The target is a CHC2 zinc finger domain-containing protein from Streptosporangiaceae, possibly just one domain of it.

Target sequence: MTDNEWETTSFPQYTDQQEAEIIRRSPIVDVARDLGITVADRGDGNFTGVCPWCQPSDFVIYSDEGNWICYGCSESGRDVLILVCKVRELWRADAIQWLEQRLNRQASQ

Its site combined helices, strands and loops, with aromatic side chains scattered among charged ones. The binder was a 78-residue minibinder with three helices.

Starting binder: NRELMRRVRARMKRMRKADAEEALRLKAKHEAWLERRLADPEYAPYRNQLRKELEDVLGSKLLRAEILAERKAGRRPQ

The two are predicted to dock like this:
């Protein structure tokens, strides 16, 4: 009996609840900085910085809502998981693993 | 399997390398590609993953439209 049961693929499958939990435990501003995005607090819970794709300073994180947008290009996302997917060019399952590894690194430091 | 995943990743990388106008055109082609692959029996084993990718693309477009509308109405700072 195995610890993991993948249907017909080796690609990890996560439930919506598992995805929501890792998103909740991964503060988007902290993750953005770990992804190399320079962001500064605007003083209202929103952060602005340099877009990792188009480079103008039009990248905005709305931290209370957990979403993000670049007003200079068409990139946007509803949560930190999509941010990781797009910046690291990862599928959702790989991005979840990246976020889990991030949490594990912080726990061991 | 791995070849399918590689093809999707390669298309996403091309979108990142393009200038802003070309990136919009490539995003539309990628969306159409995902829709065609969801209907393709050869891709049936990956249908859940492809559906989630399409939902992410469509959800991001809807979110952007919502944010821009809120800014125009004066309810959201840039």
């Amino acid at each position: 009996m195995t610890d993991n049961e993948w249907e017909t693929t080796s690609f990890p499958q996560y439930t919506d609840q598992q995805e929501a939990e890792i998103i909740r435990r991964s503060p988007i501003v902290d993750v953005a900085r770990d992804l190399g995005i320079t962001v500064a607090d605007r003083g209202d819970g929103n952060f602005t910085g340099v877009c990792p794709w188009c480079q103008p300073s039009d990248f905005v994180i709305y931290s209370d809502e957990g979403n993000w947008i670049c007003y200079g290009c068409s990139e946007s996302g509803r949560d930190v998981l999509i941010l990781v997917c797009k910046v690291r060019e990862l599928w959702r399952a790989d991005a979840i693993q990246w976020l889990e590894q991030r949490l594990n690194r912080q726990a061991s430091q | 399997n791995r070849e399918l995943m590689r093809r999707v990743r390669a298309r996403m990388k091309r979108m990142r390398k393009a200038d802003a106008e070309e990136a919009l055109r490539l995003k539309a082609k990628h969306e159409a590609w995902l829709e065609r692959r969801l209907a393709d029996p050869e891709y049936a084993p990956y249908r859940n993953q492809l559906r989630k990718e399409l939902e992410d693309v469509l959800g991001s477009k809807l979110l952007r439209a919502e944010i821009l509308a809120e800014r125009k109405a004066g309810r959201r700072p840039q």

At the start, the binder's first helix lay against target W91, its third helix ran from target R92 past S76 to Y71, and its tail reached target Y62, E65 and R42. All structures and binding effects here were computed from predictions of the interface, and none was measured. Each variant was compared with its parent, the best design up to that point.

## Variant 1: position 78

The edit was Q to Y at position 78, the binder's last residue. The glutamine had rested on target Y71 and hydrogen-bonded through its backbone to target R42.

Predicted binding was stronger, and the edit was kept. The tyrosine lay against target R42, N46, T48 and V60, while the binder shifted and its P77 lost a backbone hydrogen bond to target Y62. The broad ring probably covered enough surface to outweigh that loss.

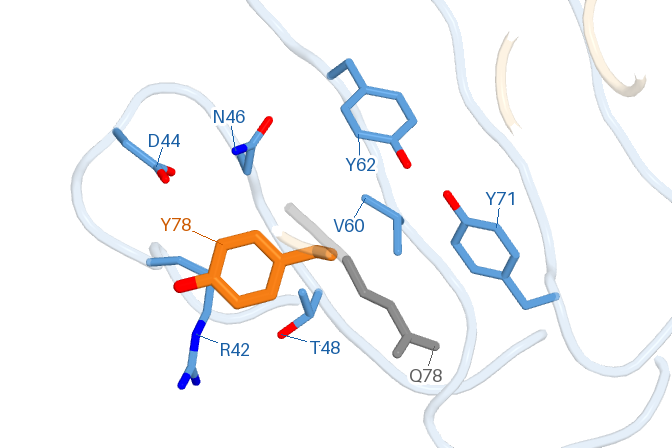
Q to Y at position 78, with the old side chain gray, the new one orange, and target residues including R42, N46, T48 and V60 blue. The close-ups each come from a single predicted structure, whose polar contacts are dashed; the text follows the consensus of the predictions, so the two can differ.

## Variant 2: positions 27, 67 and 71

This variant combined K to F at position 27, I to A at position 67 and R to Y at position 71. Binder K27, in the second helix, had hydrogen-bonded to target S74. In the third helix, the isoleucine had touched target Y62, I69 and Y71, and the arginine had leaned on that same Y71.

Predicted binding was far weaker, and the binder could not be placed reliably. Lost hydrogen bonds and lost nonpolar contact may both have contributed.

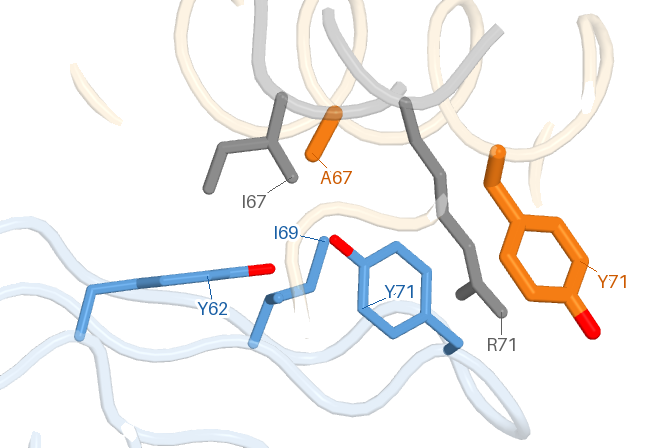
I to A at position 67 and R to Y at position 71, with target Y62, I69 and Y71.

## Variant 3: position 67

Next came I to F at position 67, where the isoleucine had sat against target Y62, I69 and Y71.

The edit was predicted to weaken binding. Phenylalanine kept those neighbors and added target N67, while binder M5 reached target W6. These gains did not explain the decline, though the ring may have fitted awkwardly in this parent.

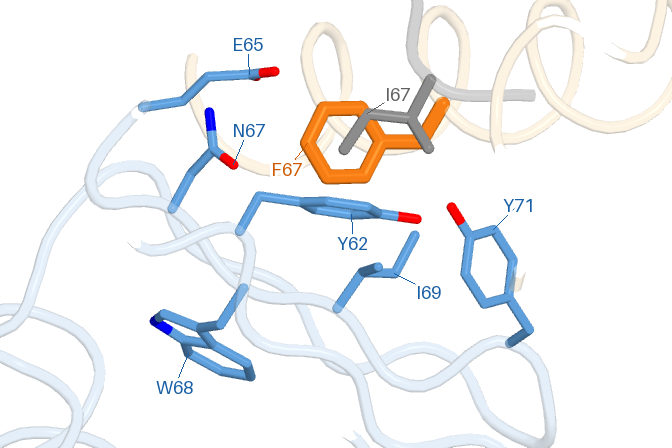
I to F at position 67, near target Y62, N67, I69 and Y71.

## Variant 4: positions 13, 56 and 60

The edits were K to F at position 13, D to A at position 56 and S to K at position 60. Binder K13, in the first helix, had only grazed target E89. On the third helix, D56 had touched target I82 and formed a salt bridge with target R92, while the backbone of S60 had hydrogen-bonded to target S76.

Together they were predicted to weaken binding greatly, and no dependable complex emerged. Removing the salt bridge was one plausible cause, but it was not tested alone.

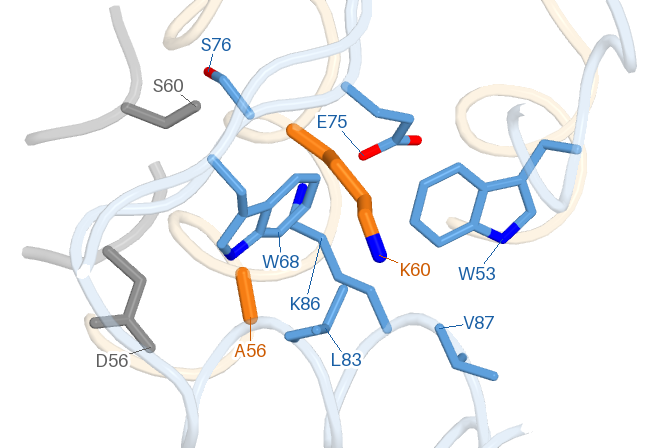
S to K at position 60 and D to A at position 56, overlaid on the parent's pose near target E75, S76 and K86.

## Variant 5: position 27

K to F at position 27 was now tried alone. The lysine had lain against target S74, hydrogen-bonding to its side chain and backbone.

Predicted binding was much weaker, with no trustworthy placement of the binder. A phenyl ring cannot donate those hydrogen bonds, which likely mattered at this polar spot.

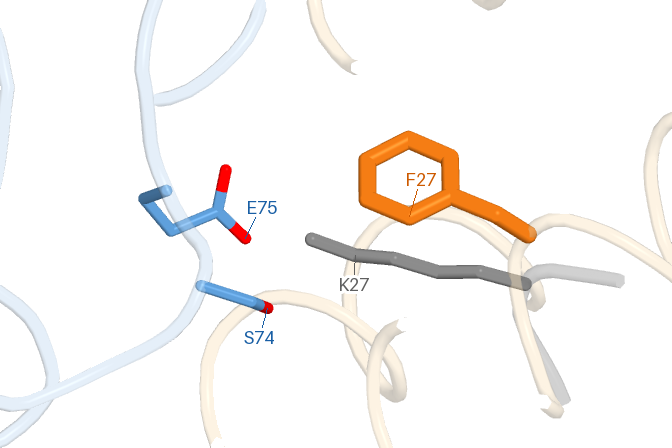
K to F at position 27, overlaid on the parent's pose beside target S74 and E75.

## Variant 6: position 76

In the binder's tail, the edit was R to F at position 76. The arginine had rested on target Y62 and made a salt bridge with target E65.

This was predicted to weaken binding sharply, and the bound arrangement became uncertain. Phenylalanine offers a flat face but no charge, so losing the pairing with E65 was a likely cause.

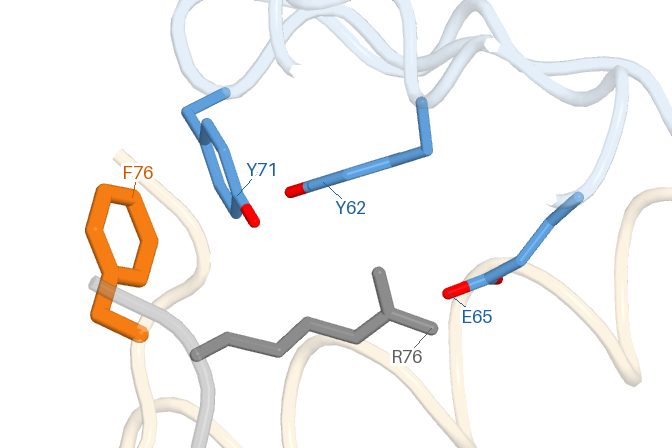
R to F at position 76, superimposed on the parent's pose with target Y62, E65 and Y71.

## Variant 7: position 68

L to V at position 68 changed a third-helix residue that had touched target Y71.

Predicted binding was weaker. Valine made no consistent contact with the target, presumably because it was too short to reach the ring.

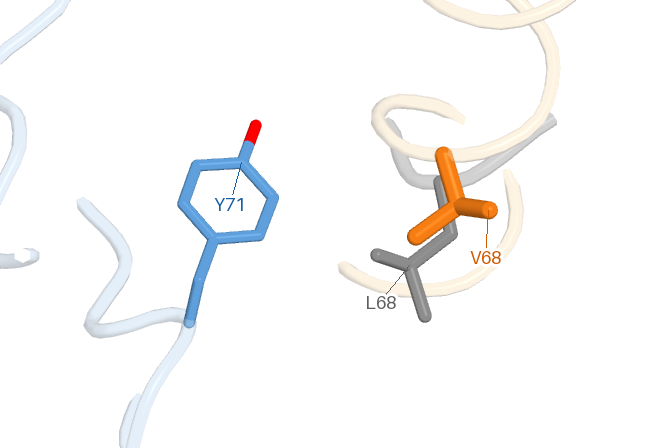
L to V at position 68, with target Y71.

## Variant 8: position 71

The edit was R to M at position 71, where the binder's arginine had lain against target Y71.

Binding was predicted to be far weaker, and no reliable pose was found. Methionine is long but neutral, so the positive charge may have mattered, perhaps through attraction to the aromatic ring.

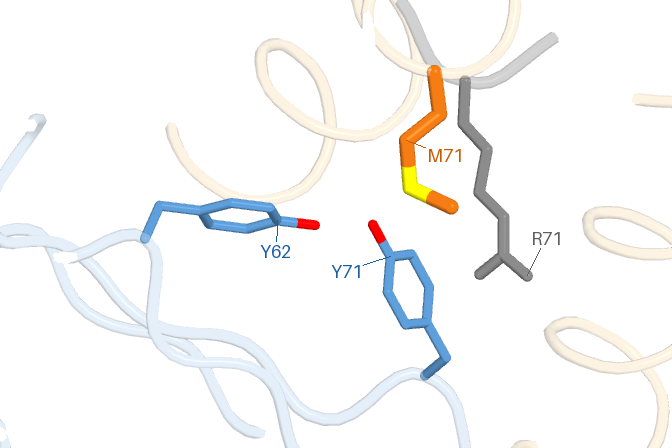
R to M at position 71, overlaid on the parent's pose near target Y62 and Y71.

## Variant 9: positions 59, 64 and 71

The third helix received G to D at position 59, R to A at position 64 and R to K at position 71. Binder G59 had just brushed target R78. Binder R64 had contacted target I69 and S74 and hydrogen-bonded to the backbone of target C70 and C73, while binder R71 had leaned on target Y71.

Predicted binding was stronger, and this variant became the parent. Binder D59 formed a salt bridge with target R78, A64 made only glancing contact, and K71 stayed on target Y71. The binder shifted, bringing its L50 to target W91 and restoring the hydrogen bond from its P77 to target Y62. The new charge pair or the room left by alanine may have helped, but neither was isolated.

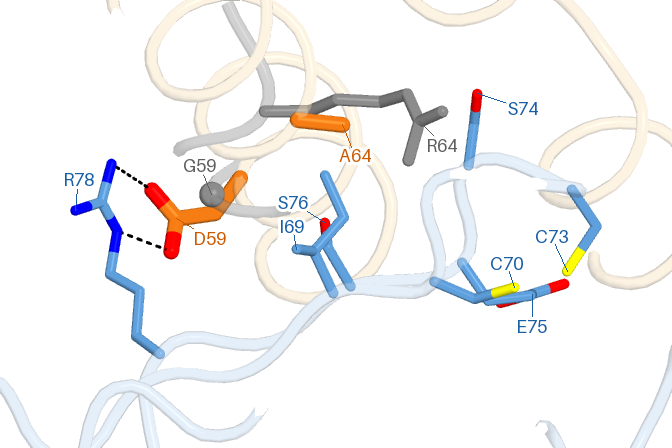
R to A at position 64 and G to D at position 59, with target I69, C70, C73, S74 and R78.

## Variant 10: positions 45, 53 and 76

This variant carried P to D at position 45, E to S at position 53 and R to N at position 76. In the third helix, P45 had made no lasting contact, whereas E53 had touched target W91 and R92 and hydrogen-bonded to the latter's backbone. Binder R76 had engaged target Y62 and E65.

Predicted binding was much weaker, leaving the binder's position unresolved. Serine and asparagine are shorter and neutral, so either may have failed to hold the old contacts.

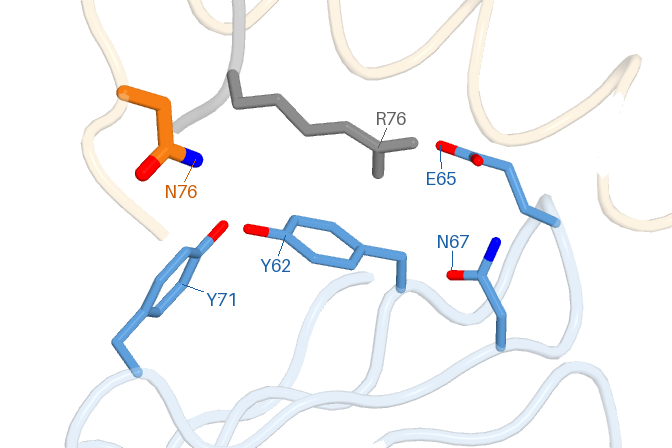
R to N at position 76, superimposed on the parent's pose with target Y62, E65, N67 and Y71.

## Variant 11: position 12

M to R at position 12 altered a first-helix residue that had sat on target W91.

The edit was predicted to weaken binding. Arginine merely skimmed target C85, E89 and L90. In the shifted complex, binder R16 gained a salt bridge with target E89, but binder L50 and E53 left W91, and binder K52 lost its pairing with target D16. Methionine probably made the better nonpolar cover for the tryptophan.

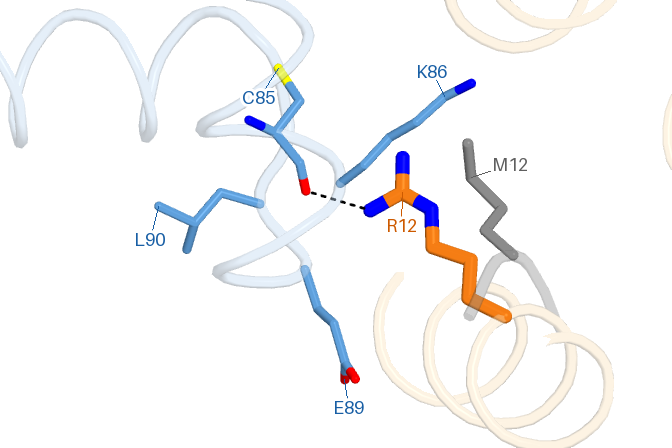
M to R at position 12, with the parent overlaid on the new pose near target C85, E89 and L90.

## Variant 12: position 60

The edit was S to A at position 60. The serine had hydrogen-bonded to target S76 through both its backbone and its hydroxyl.

Predicted binding was weaker. Alanine kept only the backbone bond, and the tail lost some contact with target Y62 and D44. The hydroxyl likely helped fix the helix against the target's strand.

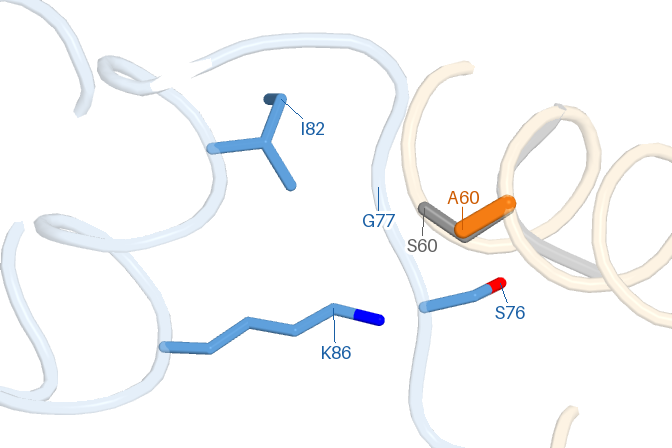
S to A at position 60, among target S76, G77, I82 and K86.

## Variant 13: positions 48, 53 and 66

Three third-helix edits came together: N to S at position 48, E to Y at position 53 and E to A at position 66. Binder N48 had lacked a regular partner, E53 had sat against target W91 and R92, and E66 had scarcely reached target R78.

The set was predicted to weaken binding severely and gave no credible complex. Position 53, the most engaged of these, was the likeliest cause, though this remained untested.

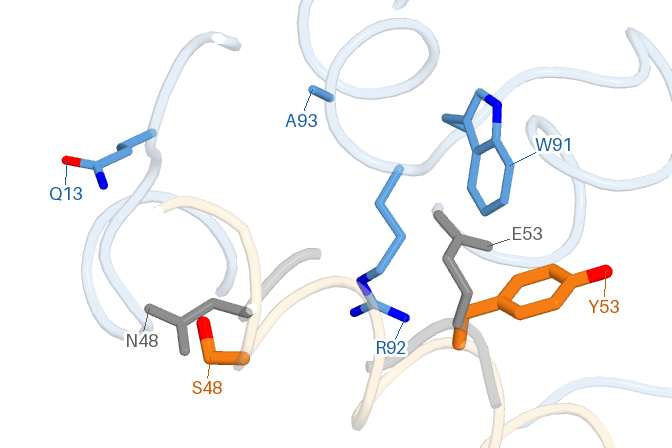
E to Y at position 53 and N to S at position 48, with target Q13, W91, R92 and A93.

## Variant 14: position 76

R to K at position 76 replaced the arginine that had spanned target Y62 and E65.

Predicted binding was far weaker. Lysine found no stable partner, the binder moved, and its Y78 lost a hydrogen bond to target D44. Charge alone seemed insufficient without arginine's reach and flat guanidinium group.

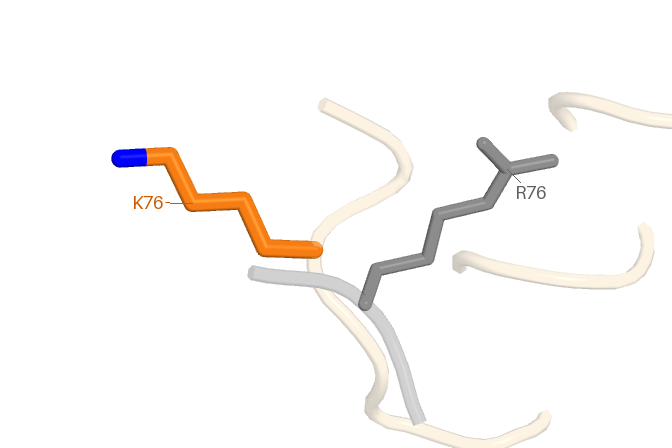
R to K at position 76, with the parent overlaid on the new pose and no target residue close enough to draw.

## Variant 15: positions 60, 66 and 78

The edits were S to F at position 60, E to I at position 66 and Y to F at position 78. Binder S60 had hydrogen-bonded to target S76, and E66 had grazed target R78. Binder Y78 had covered target R42, D44, N46 and T48, hydrogen-bonding to D44.

Binding was predicted to be much weaker, with no clear bound arrangement. The missing hydroxyls or crowding at position 60 could have been responsible.

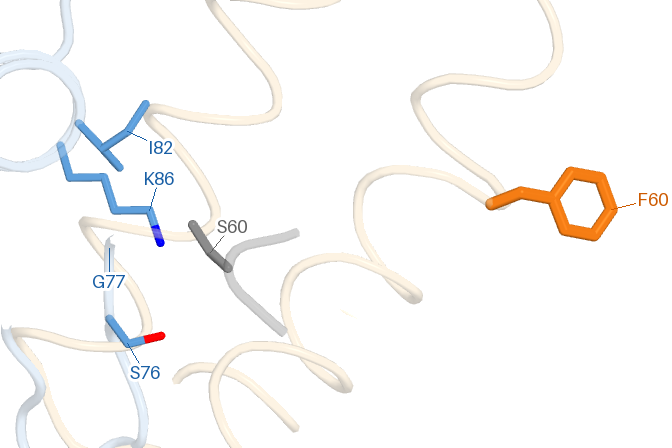
S to F at position 60, overlaid on the parent's pose among target S76, G77, I82 and K86.

## Variant 16: position 76

The edit was R to Y at position 76, where arginine had lain on target Y62 and paired with target E65.

It was predicted to weaken binding greatly. Tyrosine still touched Y62, but the salt bridge disappeared, as did the hydrogen bond from binder P77. Taken with the lysine result, this suggested that the position needed flatness and positive charge together.

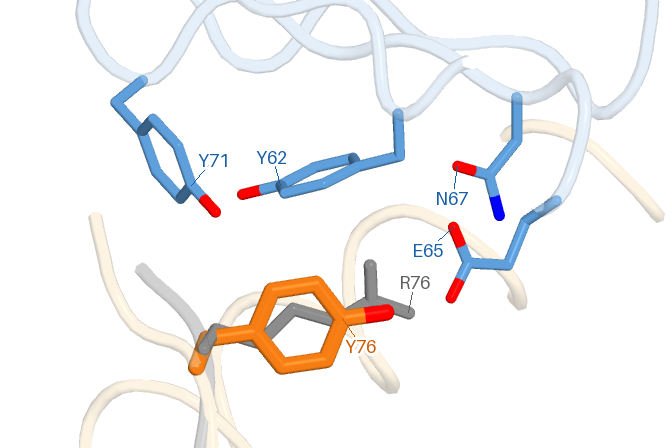
R to Y at position 76, with target Y62, E65, N67 and Y71.

## Variant 17: position 67

I to F at position 67 was tried on the current parent, whose isoleucine had touched target I69 and Y71.

Predicted binding was far stronger, and the edit was carried forward. The ring contacted target Y62, N67, I69, Y71 and S76, while binder Y46 gained contact with target Q13 and binder A64 with target S74. Only the edits of variant 9 separated this design from variant 3, so they accounted for the reversal. Perhaps the smaller residue at position 64, a helical turn away, gave the ring room to settle.

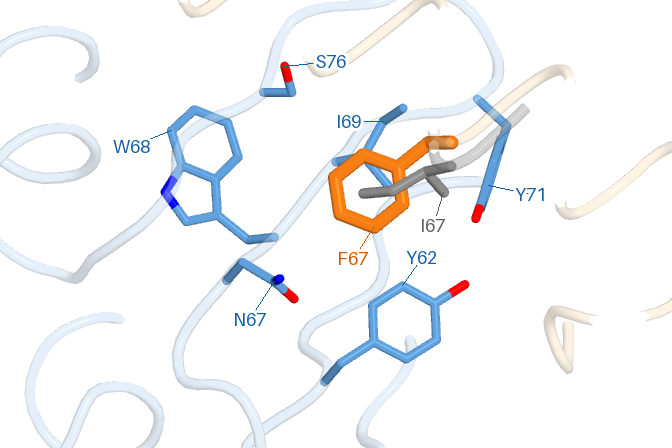
I to F at position 67, among target Y62, N67, I69, Y71 and S76.

## Variant 18: position 9

R to M at position 9 changed a first-helix arginine that had rested on target W91.

Predicted binding was far weaker. Methionine still touched W91, and binder F67 lost contact with target S76, which hardly explained so large a drop. An attraction between the positive charge and the tryptophan ring may have been lost.

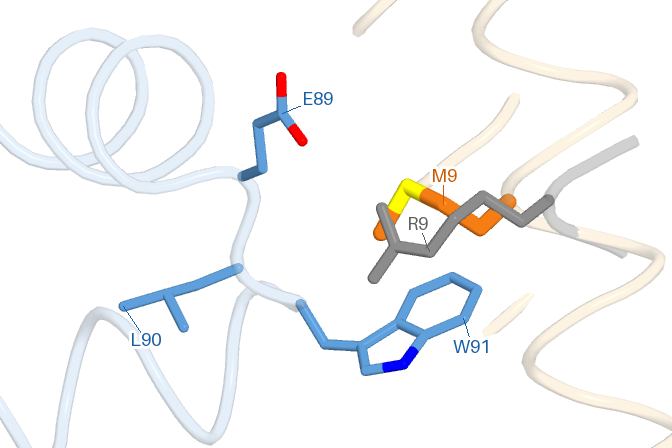
R to M at position 9, beside target E89, L90 and W91.

## The resulting design

Variant 17 was the best overall, with far stronger predicted binding than the start and a confidently modelled interface. It carried G to D at position 59, R to A at position 64, I to F at position 67, R to K at position 71 and Q to Y at position 78.

Final binder: NRELMRRVRARMKRMRKADAEEALRLKAKHEAWLERRLADPEYAPYRNQLRKELEDVLDSKLLAAEFLAEKKAGRRPY

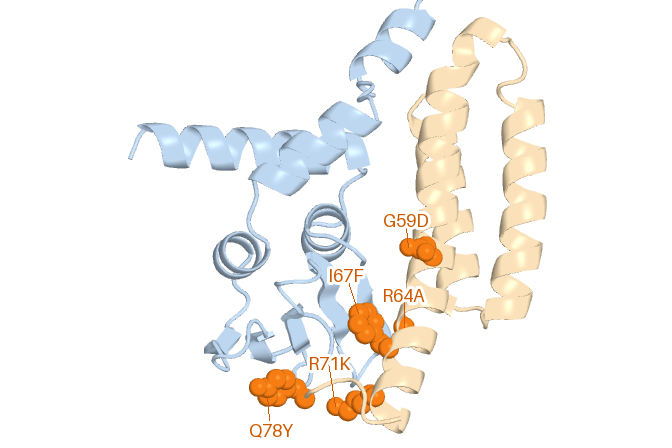
The whole final complex, with the target pale blue, the binder pale orange and the side chains changed from the start as orange spheres.

Around target W91, the predictions favored a binder with methionine at position 12 and arginine at position 9. Along the third helix, they favored designs with acidic residues at positions 53, 56 and 59, facing target R92 and R78, although these were only changed in combinations. They also preferred serine's hydroxyl at position 60, beside target S76.

Near target I69 and Y71, the favored set was leucine at position 68, a positive side chain at position 71 and phenylalanine at position 67, with the ring helping only alongside binder D59, A64 and K71. In the tail, the predictions favored tyrosine at position 78 and strongly preferred arginine at position 76, against target Y62 and E65. They disfavored trading polar contacts for aromatic bulk at positions 27 and 76, shortening position 68, and replacing the charge with methionine at positions 9 and 71.